The starting design was an 85-residue minibinder modelled against glutathione S-transferase GST-6.0 from Gammaproteobacteria.

Target sequence: MKLYFTPGACSVSPHIVLEELGLAHELEQVDLQAKRTVSGENYLDVTQKGYIPALKLDNGHILTEGIVIAQYLADLKPEANLIPASGEERYQLQSLMVYISTELHKGMGPLFNPAITPEERDKVIAGLAKRFQWIADQIGDRDFAFGDHFTIADAYLFTILNWTNFLEVDMSAYPVLQAYMQRHVERPSVQAALKAEGLI

Starting binder: MSERYRILKEIKAELLREGRISERSQRLLRKIARENATEPPYMVYVIRLLKLLYKKDPSSADFIKEVVRIMRENGFDVSFEDIQN

Co-folded model of the target and the binder:
Amino acid sequence: MKLYFTPGACSVSPHIVLEELGLAHELEQVDLQAKRTVSGENYLDVTQKGYIPALKLDNGHILTEGIVIAQYLADLKPEANLIPASGEERYQLQSLMVYISTELHKGMGPLFNPAITPEERDKVIAGLAKRFQWIADQIGDRDFAFGDHFTIADAYLFTILNWTNFLEVDMSAYPVLQAYMQRHVERPSVQAALKAEGLI
Amino acid sequence: MSERYRILKEIKAELLREGRISERSQRLLRKIARENATEPPYMVYVIRLLKLLYKKDPSSADFIKEVVRIMRENGFDVSFEDIQN
């Protein structure tokens, strides 16, 4: 399998899942501005959506959308329990993954715009406040975003929350999330993914 | 974290303390911009650092324009006007 990624982007989430499961994989860095891979591929020939992540399967087909890629990878090793195999709990995890995607991931998008003004930045951060608080309340006094062990929800949530360090978003109002980030950055799979991407 | 991230944080600390950055810090910023213009988290941090540098030491404008040029040559969509925001 080959993961198409950009260092530190949302592709860190499926990269953590690959490392967590010990799955054999190749990494291909994408220059999103040039729409080219480092190896010289036209990225629009890999996926016409032009986004990362993308996963090239062993049969040569391309799977896109980070939360779908994470579920696919988790299902390759069901004994690792990174996703419930079936039933209502699987849908509850999927619901959380969609919330992270639409409310946190997309909600933070404007903060990556170089042209953002201080006033626009403050408004975006204020709009994230109840979403950060909601996810903090879901975690509560537990160590993980879903249930009582590491899942693909943690790989995604850590990736998104870790951006607050680079974006310099003040997280002092959310001590649960600060502790969460500190806990998960030390996880071997997280360390391995971040190191392979040159981020640590 | 990474050596690169530690370097950027040290440069920010220098800037906050001194109101400007050393020639060594300038060389390190140019190097970081050349190596990783397509790494969004680091480049966002660099942009924010350049905005702070311009605010604290406007005489750094020529250096900032040089760093912005390096980032643009490596495909990152940023301008000196963005830094002035």
């Amino acid at each position: 399998m080959k993961l198409y990624f950009t260092p530190g982007a949302c592709s860190v989430s499926p990269h953590i899942v690959l490392e967590e499961l010990g799955l054999a994989h190749e990494l291909e860095q994408v220059d999103l501005q040039a729409k080219r891979t480092v190896s010289g591929e036209n990225y629009l020939d890999v996926t016409q959506k032009g986004y990362i992540p993308a996963l090239k399967l062993d049969n040569g087909h391309i799977l896109t959308e980070g939360i779908v890629i994470a579920q696919y990878l988790a299902d390759l090793k069901p004994e690792a329990n990174l996703i419930p195999a079936s039933g209502e709990e699987r849908y509850q995890l999927q619901s959380l993954m969609v919330y992270i995607s639409t409310e946190l991931h997309k909600g933070m998008g404007p903060l990556f715009n170089p042209a953002i003004t201080p006033e626009e930045r403050d408004k975006v951060i204020a709009g994230l406040a109840k979403r950060f608080q909601w996810i903090a309340d879901q975690i509560g006094d537990r160590d993980f975003a879903f249930g009582d062990h590491f899942t693909i929800a943690d790989a995604y949530l850590f990736t998104i929350l870790n951006w607050t360090n680079f974006l310099e978003v003040d997280m002092s109002a959310y001590p649960v999330l600060q502790a969460y980030m500190q806990r998960h950055v030390e996880r071997p799979s997280v360390q391995a993914a971040l190191k392979a991407e040159g981020l640590i | 974290m990474s050596e690169r991230y530690r370097i950027l944080k040290e440069i920010k600390a220098e800037l906050l303390r001194e109101g400007r950055i050393s020639e060594r810090s300038q060389r390190l910023l140019r190097k970081i911009a050349r190596e990783n213009a397509t790494e969004p988290p680091y480049m966002v941090y660099v942009i924010r650092l350049l905005k702070l540098l311009y605010k604290k030491d406007p005489s750094s404008a020529d250096f900032i324009k040089e760093v912005v040029r390096i980032m643009r040559e490596n495909g990152f969509d940023v301008s000196f006007e963005d830094i002035q925001n």

The binder's third helix formed the middle of the interface, with Pro41, Tyr42, Val44 and Tyr45 covering a hydrophobic patch made of target Phe112, Phe166, Leu167 and Leu199. Its first helix reached target Phe166 and Glu168, while its C-terminal region lay against the target loop around Pro114. All the structures and outcomes here came from computation, and none was checked by experiment.

Each candidate carried one mutation and was compared with the parent sequence, meaning the best design up to that point.

## Candidate 1: K9R

Lys9, in the binder's first helix, had no consistent contact with the target. The call for K9R was that predicted binding fell sharply. The binder could no longer be placed on the target reliably. The swap preserved the positive charge, and the contacts did not explain its cost.

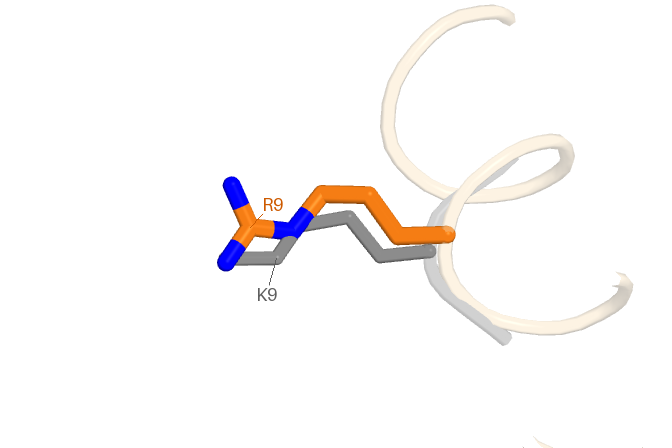
K9R, with no target residue near enough to draw; close-ups show the old side chain in gray, the new one in orange and target residues in blue. Throughout, dashed lines are the polar contacts of just the one model drawn; the text follows the consensus of the predictions, so the two can differ.

## Candidate 2: T38Q

Thr38, in the loop leading into the binder's third helix, hydrogen-bonded to target Gln29. When T38Q was assessed, the binder was predicted to outperform the parent sequence. Gln38 rested against target Asp31, and binder Asn85 picked up a contact with target Thr117. The longer polar side chain probably reached this part of the target strand more comfortably. T38Q was carried forward.

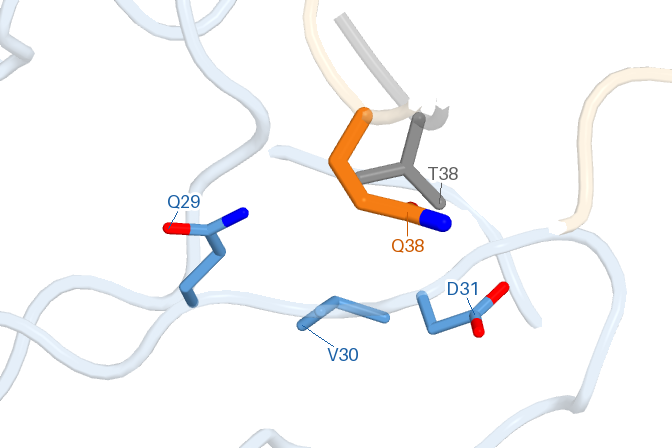
T38Q beside target Gln29, Val30 and Asp31.

## Candidate 3: Q38Y

Q38Y put an aromatic ring in place of the glutamine lying against target Asp31. This variant was modelled as a weaker binder than the parent sequence. Tyr38 only grazed target Thr6, Pro7 and Gln29, suggesting that the rigid ring could not settle where the flexible amide had.

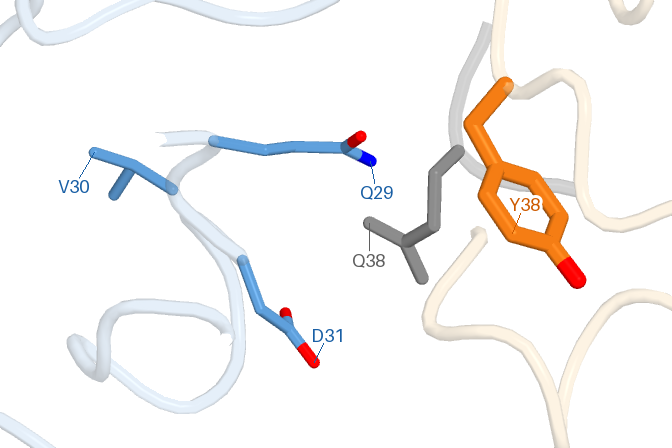
Q38Y with target Gln29, Val30 and Asp31.

## Candidate 4: R4D

R4D reversed the charge of a first-helix arginine that hydrogen-bonded to the backbone of target Gly198. The takeaway was that predicted binding held steady. Asp4 made no lasting contact, so the arginine's bond apparently contributed little. The parent sequence kept Arg4.

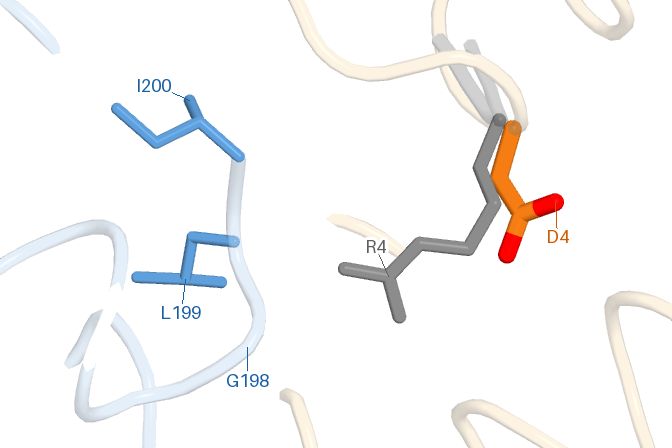
R4D near target Gly198, Leu199 and Ile200.

## Candidate 5: Q38V

Q38V replaced the loop glutamine touching target Asp31 with a short, branched hydrophobic residue. The computed call was that binding went down. Val38 still touched Asp31, while binder Arg4 lost its bond to target Gly198. Since R4D had shed that bond without apparent cost, the likelier problem was a nonpolar group sitting against a carboxylate.

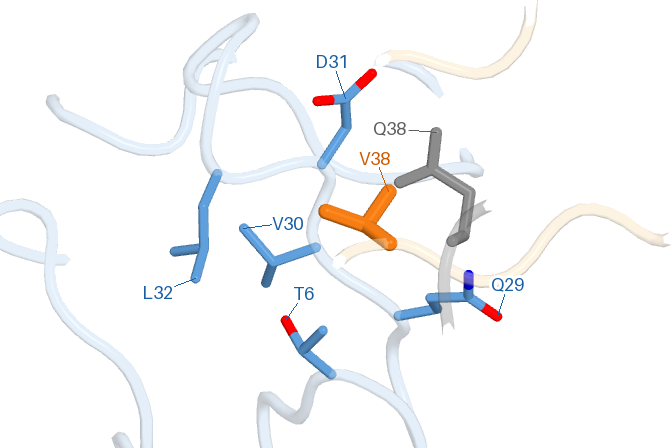
Q38V among target Thr6, Gln29, Val30, Asp31 and Leu32.

## Candidate 6: Y5P

Binder Tyr5, in the first helix, lay against target Phe166 and hydrogen-bonded to the backbone of target Asn165. On assessment, Y5P was predicted to underperform the parent sequence by a wide margin. No dependable binding arrangement emerged. Proline lacks the aromatic ring and hydroxyl and also disrupts helical hydrogen bonding, so lost contacts, a distorted helix or both could have been responsible.

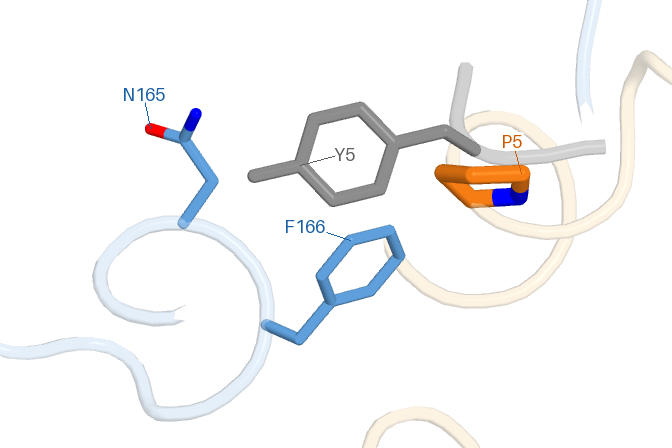
Y5P next to target Asn165 and Phe166.

## Candidate 7: I47V

Ile47, in the binder's third helix, leaned on target Pro114. The I47V variant, one carbon smaller, was predicted to be a stronger binder than the parent sequence. Val47 kept the proline contact, and neighboring binder Arg48 now packed against target Glu168. Trimming the side chain may have let the helix seat more snugly. I47V joined T38Q in the parent sequence.

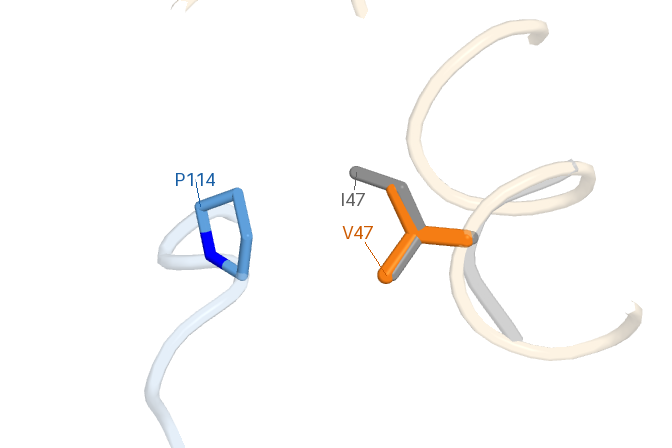
I47V beside target Pro114.

## Candidate 8: P40D

Pro40 began the binder's third helix and touched target Thr6 and Phe112. For P40D, the takeaway was that modelled binding deteriorated severely. The binder's position on the target became uncertain. Aspartate probably brought a poorly solvated charge up against Phe112, while also giving up proline's rigidity.

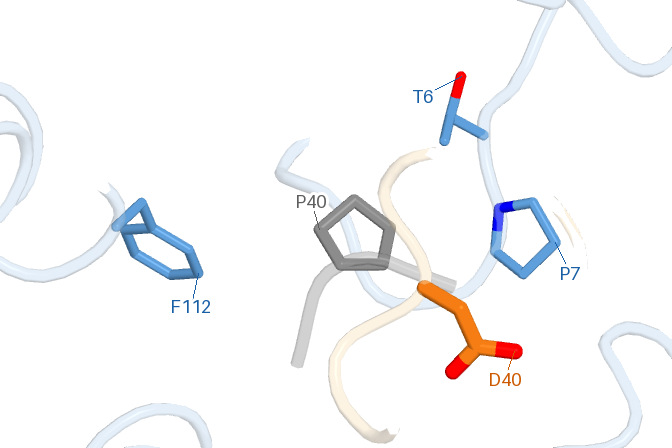
P40D with target Thr6, Pro7 and Phe112.

## Candidate 9: Y42W

Binder Tyr42, in the third helix, contacted target Phe166 and Leu199 and hydrogen-bonded to the latter's backbone. The call on Y42W was a steep drop in predicted binding. Trp42 retained only Phe166, and the contacts of binder Tyr5 with target Asn165 and binder Pro40 with target Phe112 also went. The larger indole seemingly could not reproduce tyrosine's fit or hydroxyl bond, and may have displaced its neighbors.

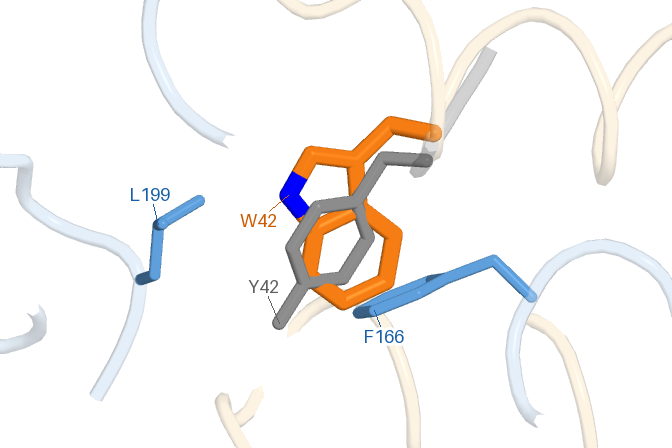
Y42W alongside target Phe166 and Leu199.

## Candidate 10: K12R

Lys12, in the binder's first helix, formed a salt bridge with target Glu168. Once assessed, the K12R binder was expected to perform far below the parent sequence. Arg12 kept the salt bridge and pressed against Glu168, but binder Gln38 lost both its packing and its hydrogen bond with target Asp31. The bulkier charged group may have shifted the whole binder, since the local contacts alone did not explain the drop.

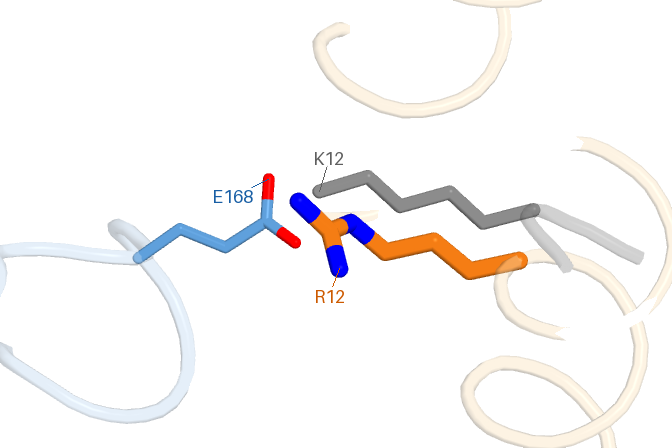
K12R beside target Glu168.

## Candidate 11: Q38I

In the current parent sequence, binder Gln38 both touched and hydrogen-bonded to target Asp31. The Q38I variant was computed to be the weaker binder of the two. Ile38 merely brushed target Thr6, Gln29 and Asp31, while binder Tyr5 and Pro40 lost their packing against target Asn165 and Phe112, respectively. Taken with threonine, tyrosine and valine, this suggested that the site preferred a side chain combining reach, flexibility and a polar tip.

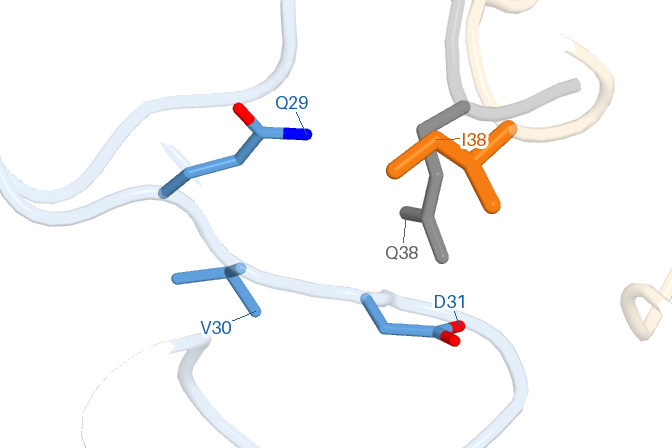
Q38I near target Gln29, Val30 and Asp31.

## Candidate 12: F76Y

F76Y added a hydroxyl to a binder loop phenylalanine resting on target Pro114. Here the takeaway was that predicted binding improved. Tyr76 stayed on the proline, binder Arg48 gained packing against target Leu167, and binder Pro40 lost touch with target Phe112. The hydroxyl had no evident target partner, so the reason was unclear, though a more polar ring may have suited the edge of the interface. F76Y was carried forward.

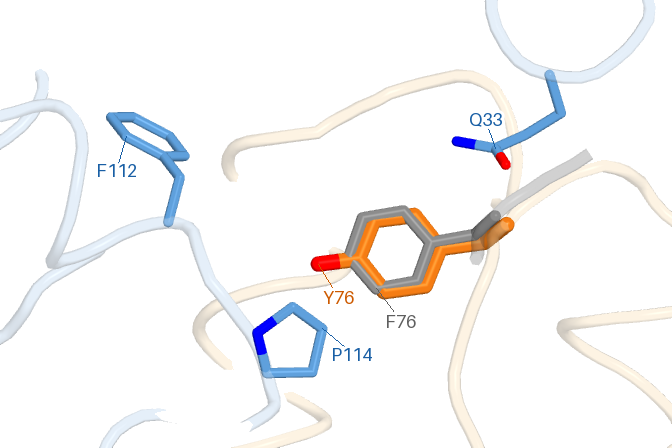
F76Y with target Gln33, Phe112 and Pro114.

## Candidate 13: N85W

Asn85, the binder's C-terminal residue, hydrogen-bonded to the backbone of target Ala115 and touched target Thr117. The call for N85W was that modelled binding declined. Trp85 lost both interactions and made only glancing contact with target Pro118. The large ring apparently found too little surface to repay the lost hydrogen bond.

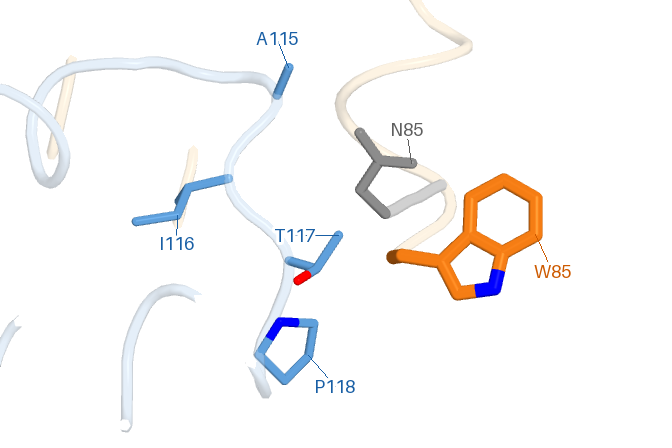
N85W near target Ala115, Ile116, Thr117 and Pro118.

## Candidate 14: N85T

N85T put a small hydroxyl-bearing residue in place of the same asparagine, which contacted target Ala115 and Thr117. When assessed, the binder was predicted to perform much like the parent sequence. Thr85 hydrogen-bonded to the backbones of target Ala115 and Ile116, suggesting that either small polar residue could hold this loop. Asn85 stayed.

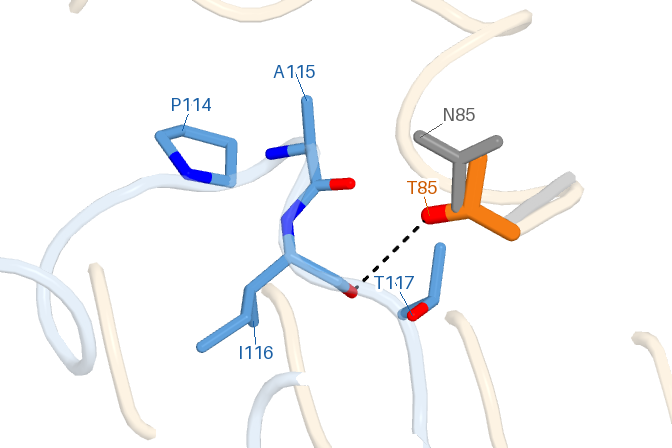
N85T beside target Pro114, Ala115, Ile116 and Thr117.

## Candidate 15: D82L

Asp82, in the binder's fifth helix, sat against target Pro114 and Ala115. The D82L variant was predicted to be a much weaker binder than the parent sequence. Leu82 kept both contacts, and the backbone of binder Gly75 gained a hydrogen bond to target Gln33. However, binder Lys12 no longer packed against target Glu168, and binder Arg48 lost its packing and backbone hydrogen bond with target Leu167. Leucine may have tilted the binder away from those central interactions.

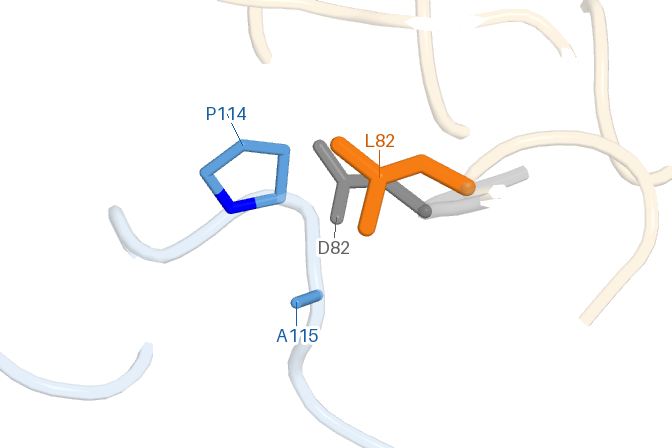
D82L next to target Pro114 and Ala115.

## Candidate 16: D82W

D82W exchanged the aspartate touching target Pro114 and Ala115 for tryptophan. The takeaway was that computed binding deteriorated badly. Trp82 found no stable contact. Binder Tyr76 came off target Pro114, binder Asn85 lost its bond to target Ala115, and binder Tyr5 stopped packing against target Asn165. There was probably no room for an indole in the original arrangement.

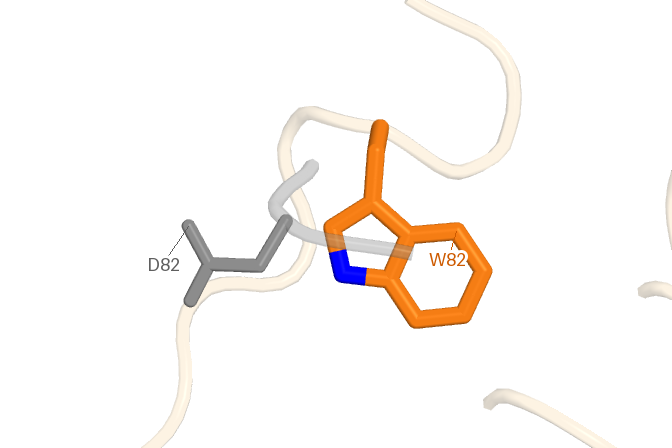
D82W, with the old binder superimposed on the new pose and no target residue near enough to draw.

## Candidate 17: D82F

D82F placed a phenyl ring where binder Asp82 met target Pro114 and Ala115. The call was that predicted binding went far down. No convincing placement of the binder was found. All three replacements were larger and more hydrophobic than aspartate, so its compactness, its charge or both may have mattered.

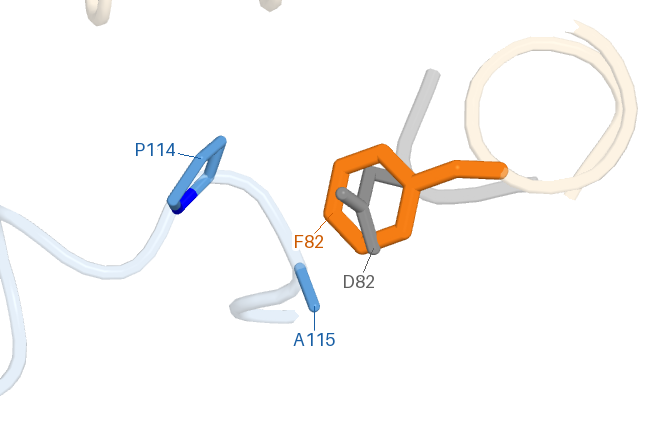
D82F with target Pro114 and Ala115.

## Candidate 18: E39S

Glu39, in the loop just before the binder's third helix, touched target Pro7. On assessment, E39S was predicted to outperform the parent sequence. Ser39 kept that contact and added a hydrogen bond to the proline's backbone, while binder Pro40 regained target Phe112. Serine's hydroxyl can donate a hydrogen bond where a carboxylate cannot, and its small size probably let the loop draw closer. E39S was kept.

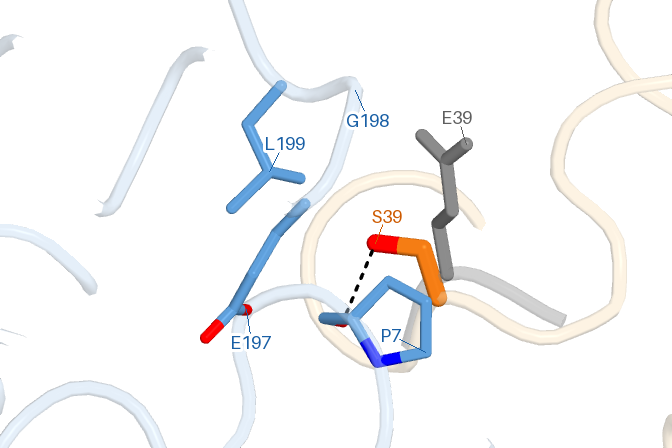
E39S with target Pro7, Glu197, Gly198 and Leu199.

## The resulting design and the target's preferences

The best design overall combined T38Q, E39S, I47V and F76Y. It was predicted to bind far better than the starting design, and its interface was modelled with confidence.

Final binder: MSERYRILKEIKAELLREGRISERSQRLLRKIARENAQSPPYMVYVVRLLKLLYKKDPSSADFIKEVVRIMRENGYDVSFEDIQN

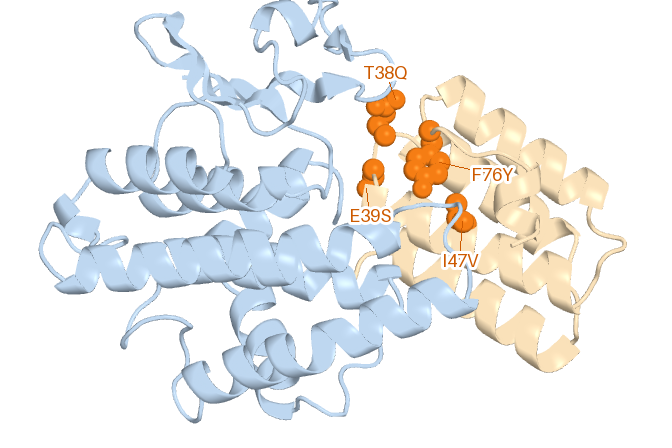
The whole final complex, with the target in pale blue, the binder in pale orange and the side chains that differ from the start as orange spheres.

The predictions favored a closely fitted hydrophobic center, with binder Tyr5, Pro40, Pro41, Tyr42, Val44 and Tyr45 covering target Phe112, Phe166, Leu167 and Leu199. The tyrosines supplied hydrogen bonds as well as rings, and binder Lys12 and Arg48 paired with target Glu168 alongside. Binder positions 41, 44, 45 and 48 were never varied, so the case for them rested on contacts alone.

Around target Pro114, the preferred binder residues were a compact valine at 47, tyrosine at 76 and aspartate at 82, with Lys51 and a small polar residue at 85 bonding to the target loop's backbone. In the binder loop before the third helix, the predictions favored hydrogen-bond donors of suitable length: glutamine at 38 for target Asp31 and serine at 39 for target Pro7. Binder position 4 tolerated a charge reversal.

On the binder, the models argued against hydrophobic or aromatic replacements at 38 and 82, tryptophan at 42 or 85, proline at 5 and aspartate at 40. Even arginine for lysine at 9 or 12 carried a large predicted penalty, so preserving charge was not enough to make a mutation safe.